# Interface changes in a minibinder against an Acinetobacter baumannii NIPSNAP family protein

## The starting design

The starting design was a 63-residue, three-helix minibinder modelled against a NIPSNAP family protein from Acinetobacter baumannii.

Target sequence: MIYELRHYKFTPENWSKYLKLFNDKCLPIRLDNYGILKGKWNIEQDGYIHFYHLWQYESLEHRHLLRQELAKIQSWQEDFIQYAAPLIHEQDLKVLNLTDRNNNFNFQRNLNIYEIDCKGLCCTNLSVKAFSAI

Starting binder sequence: QEPFLDWVERELRRKVRKDPDDREVRRAFREFRRARREYRRSGRRSKAALKRMREIFNDNFDI

Predicted starting complex, target first:
Amino acid sequence: MIYELRHYKFTPENWSKYLKLFNDKCLPIRLDNYGILKGKWNIEQDGYIHFYHLWQYESLEHRHLLRQELAKIQSWQEDFIQYAAPLIHEQDLKVLNLTDRNNNFNFQRNLNIYEIDCKGLCCTNLSVKAFSAI
Amino acid sequence: QEPFLDWVERELRRKVRKDPDDREVRRAFREFRRARREYRRSGRRSKAALKRMREIFNDNFDI
């Protein structure tokens, strides 16, 4: 089981446009069939909105297959990607392993300000330390 | 279509600059620009050129 942390950077104007597309087009197309959305957060820093969204997959291979199937959906390409992609000022993506394998672990409840840094959501070049205030 | 294609071309250029030794990304950028020229020459009517550009996007980006 793996997690993908996506980080998108927006101007404030483009953020409001992107969030509407995300809610109206992205989420209804994806539902729980193309990764499971575990959380989404934003913060304004240095005049930009930083959007973080966390997705769960069974494996890297499963993620690859699901992303390929998603790309074949005509409405994904024509109704979401075509309009959403140009709004993104910058993006970054990290694949994470769960450091703590205790299934009773509530991901949000166990996050301190620096839980990622302290408990490590580790991926290699893909390790993520504190990101709530990038 | 044009804001999307502008974005893809810009981001491919950025990928090439970030890793100049990546032959696959350089090829993708070159092929995207070729397909985009064909698309423009057709008055933005070539479905084949547009399909090629979207395939290159899907092979190189993960939005």
């Amino acid at each position: 089981m793996i997690y993908e942390l996506r980080h998108y950077k927006f101007t404030p104007e483009n953020w409001s446009k992107y969030l509407k597309l995300f809610n109206d087009k992205c989420l209804p197309i994806r539902l729980d069939n193309y990764g499971i959305l575990k959380g989404k957060w934003n913060i304004e820093q240095d005049g930009y909105i930083h959007f973080y969204h966390l997705w769960q997959y069974e494996s890297l291979e499963h993620r690859h297959l699901l992303r390929q199937e998603l790309a074949k959906i005509q409405s994904w390409q024509e109704d979401f990607i075509q309009y959403a992609a140009p709004l993104i000022h910058e993006q970054d993506l990290k694949v994470l392993n769960l450091t703590d394998r205790n299934n009773n672990f509530n991901f949000q409840r166990n996050l301190n300000i620096y839980e990622i840094d302290c408990k490590g959501l580790c991926c290699t070049n893909l390790s993520v330390k504190a990101f709530s205030a990038i | 279509q044009e804001p999307f294609l502008d974005w893809v071309e810009r981001e491919l250029r950025r990928k090439v600059r970030k890793d100049p030794d990546d032959r696959e990304v350089r090829r993708a950028f070159r092929e995207f620009r070729r397909a985009r020229r064909e698309y423009r020459r057709s008055g933005r009517r070539s479905k084949a050129a547009l399909k090629r550009m979207r395939e290159i996007f899907n092979d190189n980006f993960d939005i």

All structures and binding outcomes described here were computational estimates, and none was measured. Target residues are labelled as such; all others belong to the binder.

On helix 1, P3 rested on target P86, and F4 lay against target I81, Q82 and A85. W7 covered target A85 and P86 and hydrogen-bonded to the backbone of target A85 and I88. On helix 3, F57 met target I81, while R54 and N58 hydrogen-bonded to target Q82 and Q77, respectively. In the C-terminal tail, D62 formed salt bridges with target R6, R63 and R67, and I63 sat against target I81 and I88. Each variant was made from the current lead, initially this design.

## The helical face and the terminal residue

The first variant combined N58->M with I63->V, replacing the partner of target Q77 and the side chain against target I81 and I88. The predicted outcome for engagement of the target was a loss. M58 touched target Q77 without a hydrogen bond, V63 met target I81 and A85 but not I88, and F4 lost target I81. Either the missing amide or the shorter terminal side chain could have been responsible.

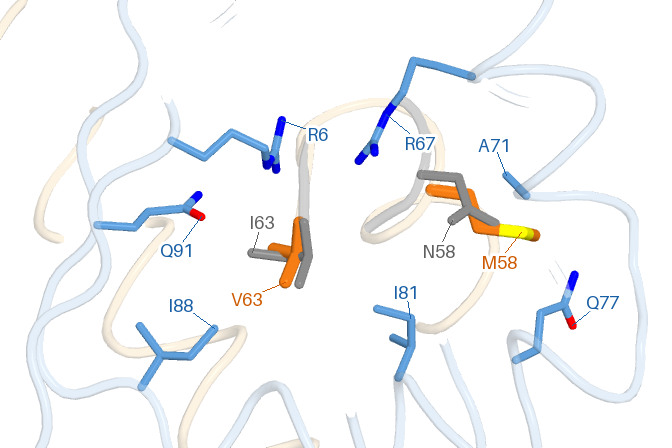
I63->V and N58->M near target Q77, I81 and I88, with old side chains in gray, new ones in orange and target residues in blue. Here and below, any dashes link polar atoms that lie close in one sampled model; the description keeps to bonds found in a majority of the models.

F4->Q and N58->I replaced the ring on target I81, Q82 and A85 and the amide bonded to target Q77. This variant's modelled binding underperformed the current lead. Q4 only grazed the surface, I58 lay against target Q77, and R54 lost its bond to target Q82, although the D62 backbone gained one to target Q91. Polar glutamine probably covered the nonpolar patch poorly, but its effect was not isolated.

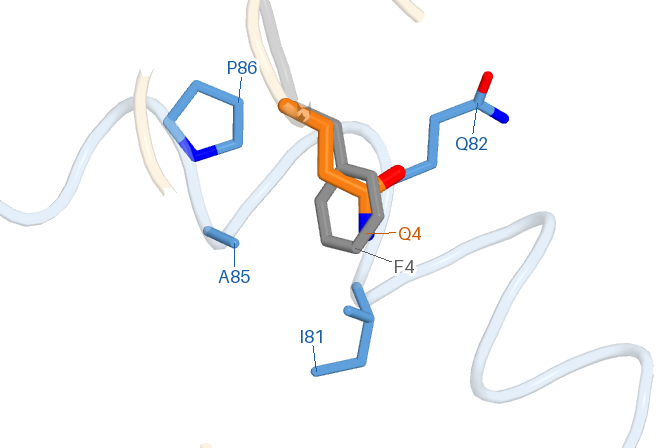
F4->Q beside target I81, Q82, A85 and P86.

W7->M removed the indole bonded to the target backbone, and I63->E put a charge on the side chain that had met target I81 and I88. Put simply, the pair was predicted to make the binder stick far less tightly. The binder could not be placed reliably, so new contacts were unknown. Losing two hydrophobic anchors together was a plausible cause.

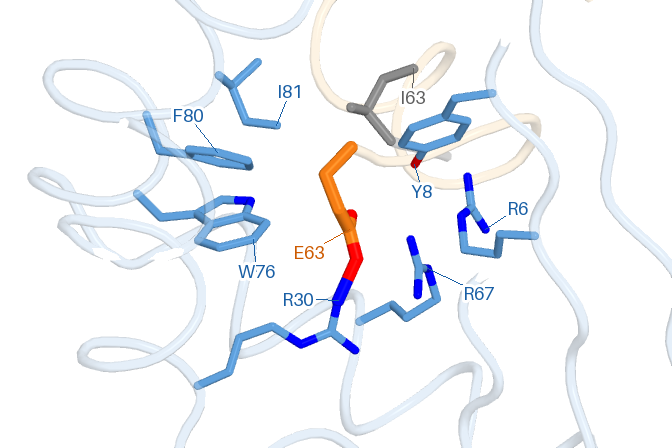
I63->E with target R6, Y8, R67 and I81.

W7->Y and N58->Y put tyrosines in place of the indole over target A85 and P86 and the amide at target Q77. The computed outcome was a large loss of engagement. Y7 kept the packing but not the backbone hydrogen bonds, and Y58 lay on target A71 and Q77. F4 also lost target I81, and I63 lost target I88, suggesting that the new rings both sacrificed hydrogen bonds and disturbed nearby packing.

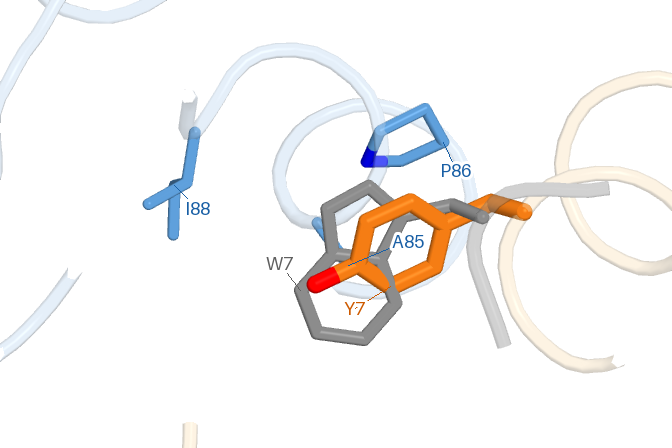
W7->Y beside target A85, P86 and I88.

R14->E reversed a charge that brushed target H89 and E90, while I63->E again replaced the contact with target I81 and I88. Predicted binding fell far below the current lead. E14 made no lasting contact, and E63 hydrogen-bonded to target Y8 but gave up the nonpolar packing. The new bond probably could not repay the cost of a carboxylate at a hydrophobic site, though E14 may have contributed.

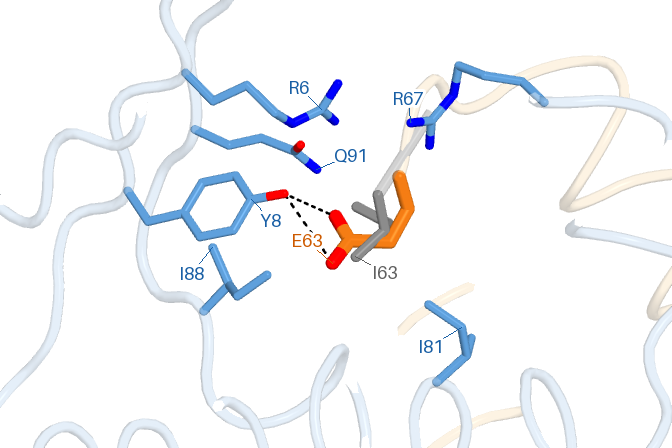
I63->E among target Y8, R67, I81 and I88.

Q1->Y changed a residue that skimmed target Q82, and W7->F changed the ring over target A85 and P86. The binder was expected to hold less tightly as a result. Y1 settled on target Q82, which lost its bond to R54. F7 preserved the packing but, like tyrosine, made no bonds to the target backbone, suggesting that the indole NH mattered as well as the aromatic surface.

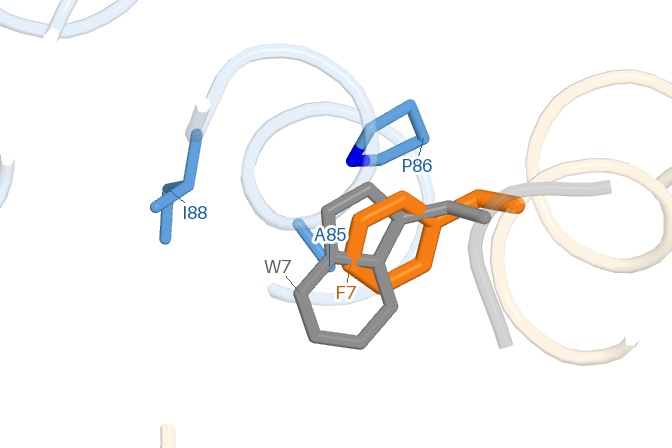
W7->F beside target A85, P86 and I88.

R14->Y and F57->Y altered the light contact with target H89 and E90 and the ring on target I81. The modelled result was weaker engagement. Y14 found no stable partner, Y57 still met target I81, and R54 lost its bond to target Q82. These small differences did not clearly explain the loss.

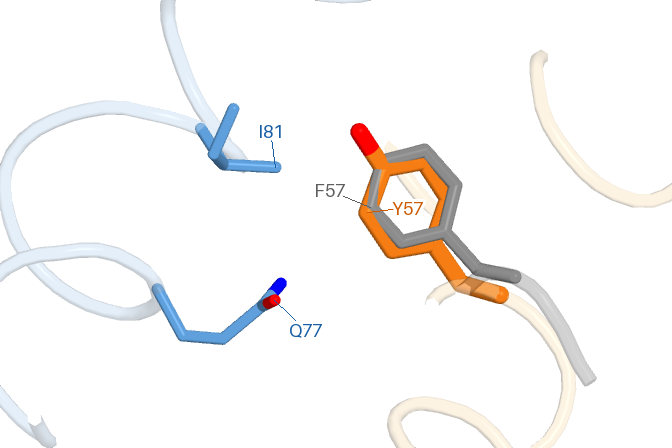
F57->Y near target Q77 and I81.

## The tail and peripheral positions

D62->N neutralized the partner of target R6, R63 and R67, and I63->A trimmed the side chain on target I81 and I88. In predicted binding, the variant trailed the current lead. N62 kept a backbone bond to target R6 without the salt bridges, and A63 made only glancing contacts. W7 gained packing on target I88 and Q91, and R10 bonded to the backbone of target I88, but these gains apparently did not offset the losses in the tail.

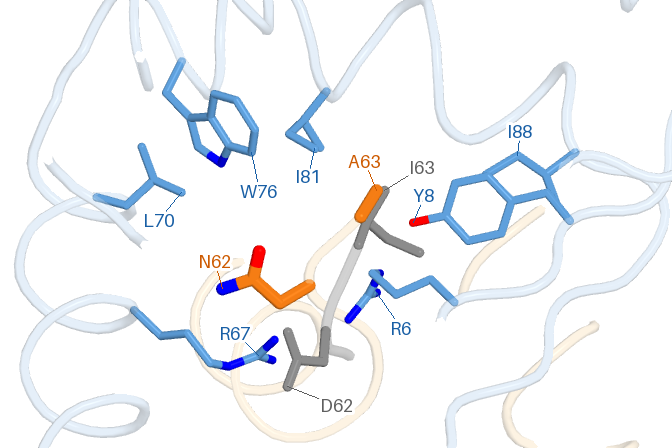
D62->N and I63->A with target R6, R67, I81 and I88.

F4->L and I63->R changed two residues that shared target I81, the first also touching target Q82 and A85 and the second target I88. In short, the binder was predicted to stick much more weakly. No dependable pose emerged. A long, charged arginine probably suited the nonpolar site poorly, and leucine may have covered less than the ring had.

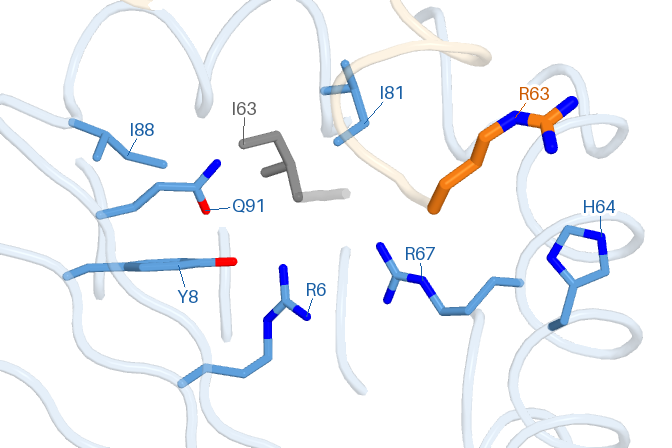
I63->R laid onto the earlier design's pose, near target R6, R67, I81 and I88.

P3->L replaced the contact with target P86, and I63->L reshaped the one with target I81 and I88. The computed effect on engagement was a loss. L3 still met target P86, while L63 reached target Y8, A85 and I88 but left I81. Side-chain branching may have mattered, as may the proline at the start of helix 1.

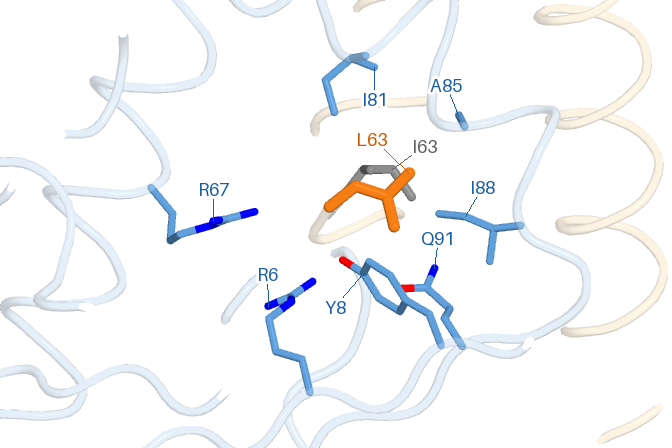
I63->L among target Y8, I81, A85 and I88.

R14->K and R45->K conserved the charge of one residue that grazed target H89 and E90 and of a loop residue without steady contact. Predicted binding paralleled the current lead, and the changes were not kept. Neither lysine engaged the target. New packing by F4 and N58 may have balanced the hydrogen bonds lost from W7 to target I88 and from R54 to target Q82.

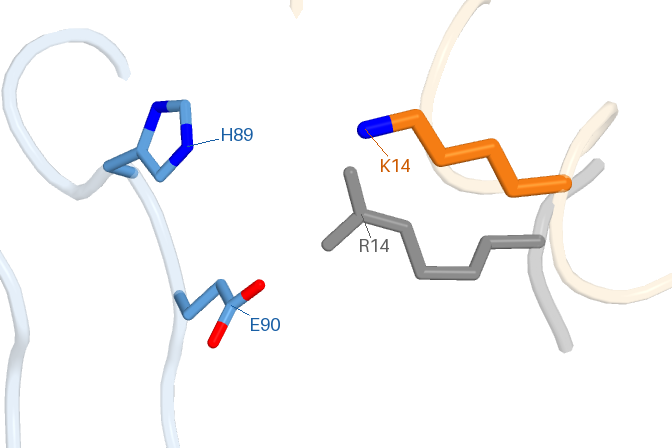
R14->K near target H89 and E90.

V25->Y changed a helix 2 residue outside the interface. It came with D62->G, which removed a side chain that paired with target R6, R63 and R67 and touched target L93, but also lay near the like-charged target E4. Put simply, the pair made the modelled binder stick more tightly, and this variant became the current lead.

Y25 made no steady contact, and G62 kept the backbone bond to target R6. W7 gained target I88 and Q91, and R10 bonded to the backbone of target I88, while R54, N58 and I63 lost hydrogen bonds. Glycine may have relieved repulsion and let the tail settle, although a contribution from Y25 could not be excluded. The salt bridges were evidently dispensable in this model.

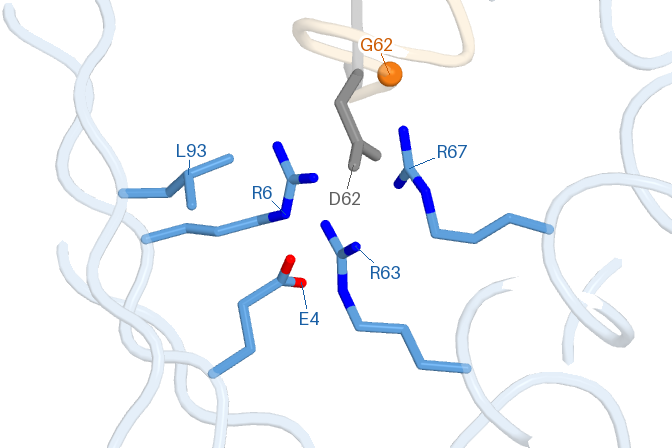
D62->G with target E4, R6, R63, R67 and L93.

E24->R in helix 2 and R44->G in a loop changed residues with no stable target partner. The predicted outcome for engagement was essentially no change, and neither was retained. Both positions stayed out of contact, which probably explained their tolerance.

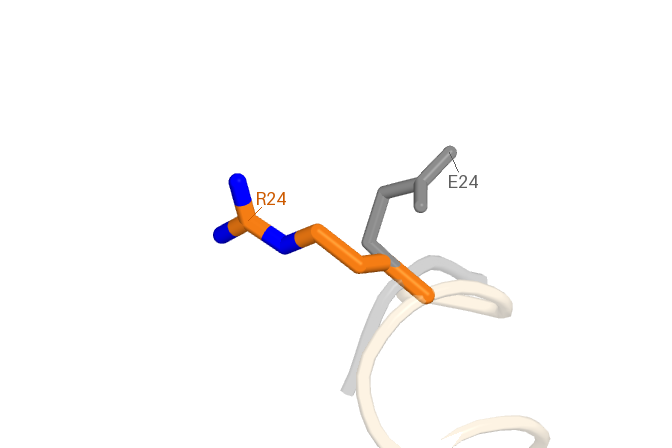
E24->R, with no target residue close enough to be drawn.

## The chain ends and helix 3

Q1->L replaced the faint contact with target Q82, and E55->D shortened a noncontacting residue in helix 3. The variant's computed binding underperformed the current lead. L1 rested on target Q82, but R54 lost its packing on target Q77 and I63 lost target F80. Aspartate favors helices less than glutamate and may have unsettled helix 3, though the two changes were not separated.

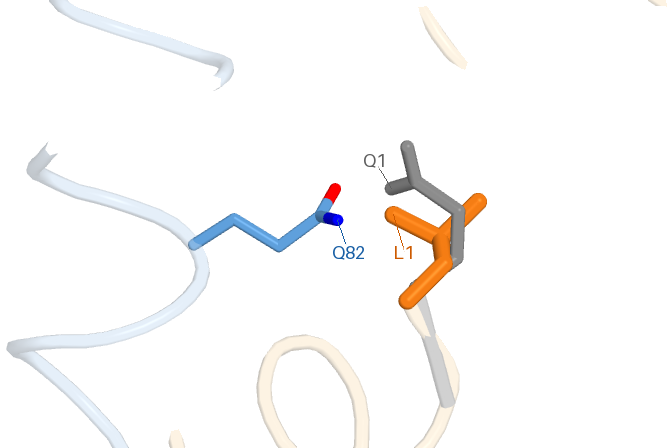
Q1->L beside target Q82.

R14->K was next paired with F61->L. In the current lead, R14 formed salt bridges with target E90 and D92 and bonded to the backbone of target Q91. F61 lay on target Q91, with its own backbone bonded to target R6 and R67. The binder was predicted to stick more tightly with these changes, and the variant became the current lead.

The pose shifted, leaving K14 just brushing target H89. The L61 backbone bonded to target Q91 and the I63 backbone regained target R67, while W7 and R10 gave up their recently acquired contacts. The smaller leucine may have allowed the tail to seat better. R14->K had been part of a neutral variant earlier, but its surroundings had since changed, so neither change could take sole credit.

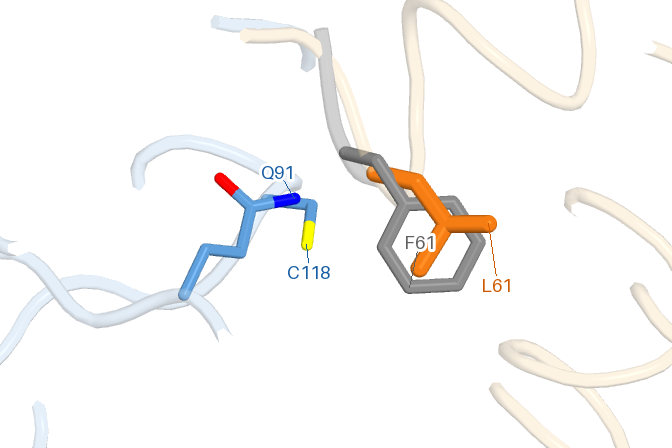
F61->L near target Q91 and C118, with the old binder laid onto the new pose.

Q1->L, again at the edge of target Q82, was combined with N60->I at a helix 3 position lacking steady contact. The modelled outcome was a large loss of engagement. L1 met target Q82 and I60 stayed out of contact, while R54 gained a bond to target Q77 and I63 reached target Y8. The contacts did not account for the loss.

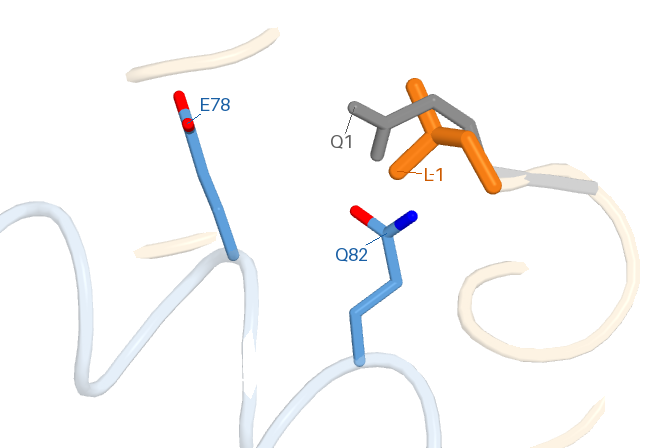
Q1->L near target E78 and Q82.

K14->F replaced the light touch on target H89, and I63->V shortened a side chain now nestled against target I81, A84, A85 and I88. Predicted binding fell far short of the current lead. In a shifted pose, F14 lay on target E90 and V63 met target Y8, I81, A85 and I88. Helix 1 gained contacts, but the backbone bonds from positions 61 and 63 disappeared, suggesting that extra packing did not replace a well-seated tail.

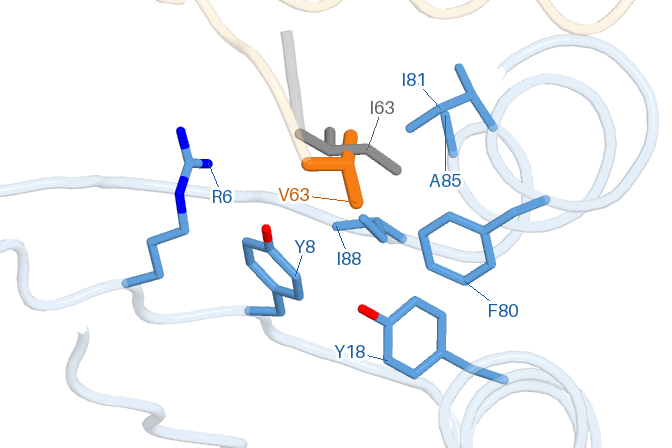
I63->V among target Y8, I81, A85 and I88.

L61->F restored the ring at the position bonded to target Q91, while I63->V again shortened the contact with target I81, A84, A85 and I88. Together they were expected to make the binder hold far less tightly. The pose moved: F61 lay on target Q91 with a backbone bond to target R6, and V63 relocated to target L70 and W76. Displacement of the terminal residue was a likely cause, and either change could have driven it.

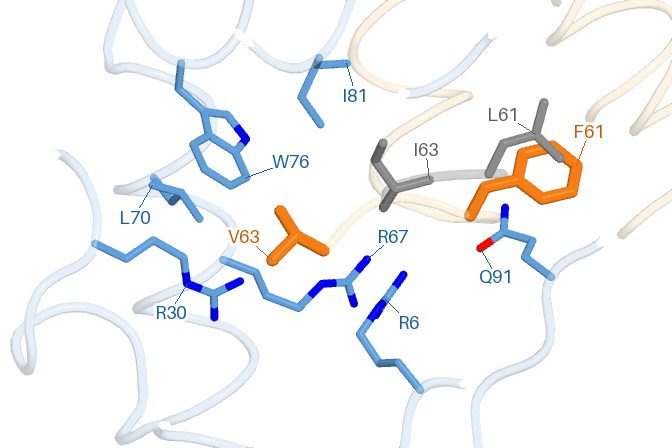
I63->V and L61->F with target R6, L70, W76 and Q91.

F4->V reduced the side chain on target I81, Q82 and A85, and I63->K charged the one on target I81, A84, A85 and I88. The predicted outcome for engagement was a large loss. The binder had no reliable placement. As with F4->L and I63->R, weakening both hydrophobic contacts probably left too little to anchor it.

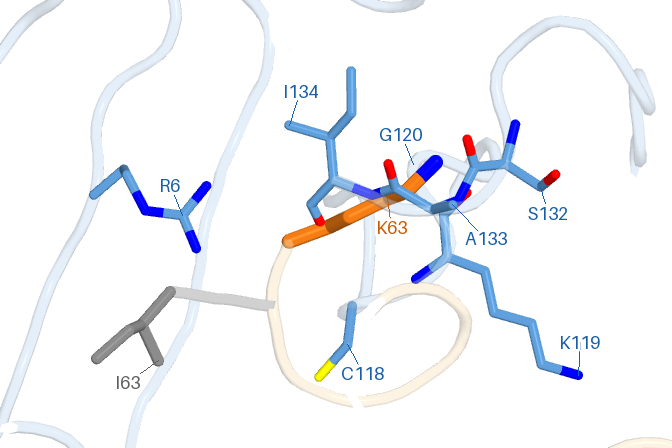
I63->K laid onto the earlier design's pose, with target R6, C118, K119 and I134.

## The overall interface

The best design carried R14->K, V25->Y, F61->L and D62->G. Its predicted binding was far better than that of the starting design, and its interface was modelled with confidence.

Final binder sequence: QEPFLDWVERELRKKVRKDPDDREYRRAFREFRRARREYRRSGRRSKAALKRMREIFNDNLGI

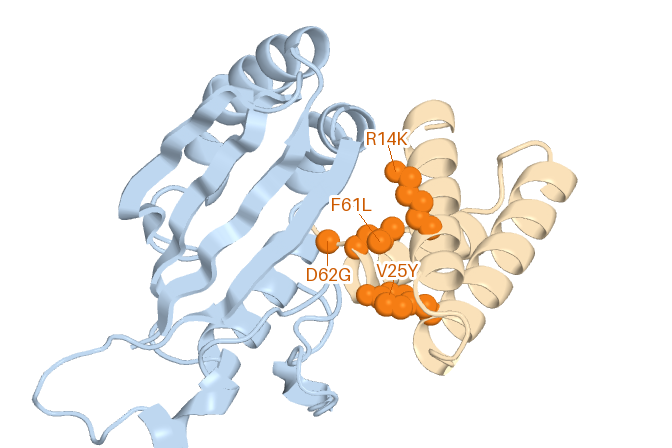
The whole final complex, with the target in pale blue, the binder in pale orange and side chains that differ from the start as orange spheres.

The predictions favored a binder that covered the nonpolar surface of target I81, A84, A85, P86 and I88. P3, F4, W7, F57 and I63 carried that contact, with R54 alongside on target Q77. The preferred residues were phenylalanine at 4 and 57, isoleucine at 63, and tryptophan at 7, the only residue tried there that bonded to the target backbone. Every variant that replaced I63 fared worse, and all that charged it fared far worse. Because changes came in pairs, these preferences remained inferences.

Near the C-terminus, the predictions favored leucine at 61 and glycine at 62, with the backbone of residues 61 to 63 bonding to target Q91, R6 and R67 and no need for an acidic side chain at 62. They disfavored smaller or polar replacements for the hydrophobic anchors, as well as variants with hydrophobic residues at 1, 58 or 60. Added contacts alone did not signal improvement, particularly when the tail lost its seat.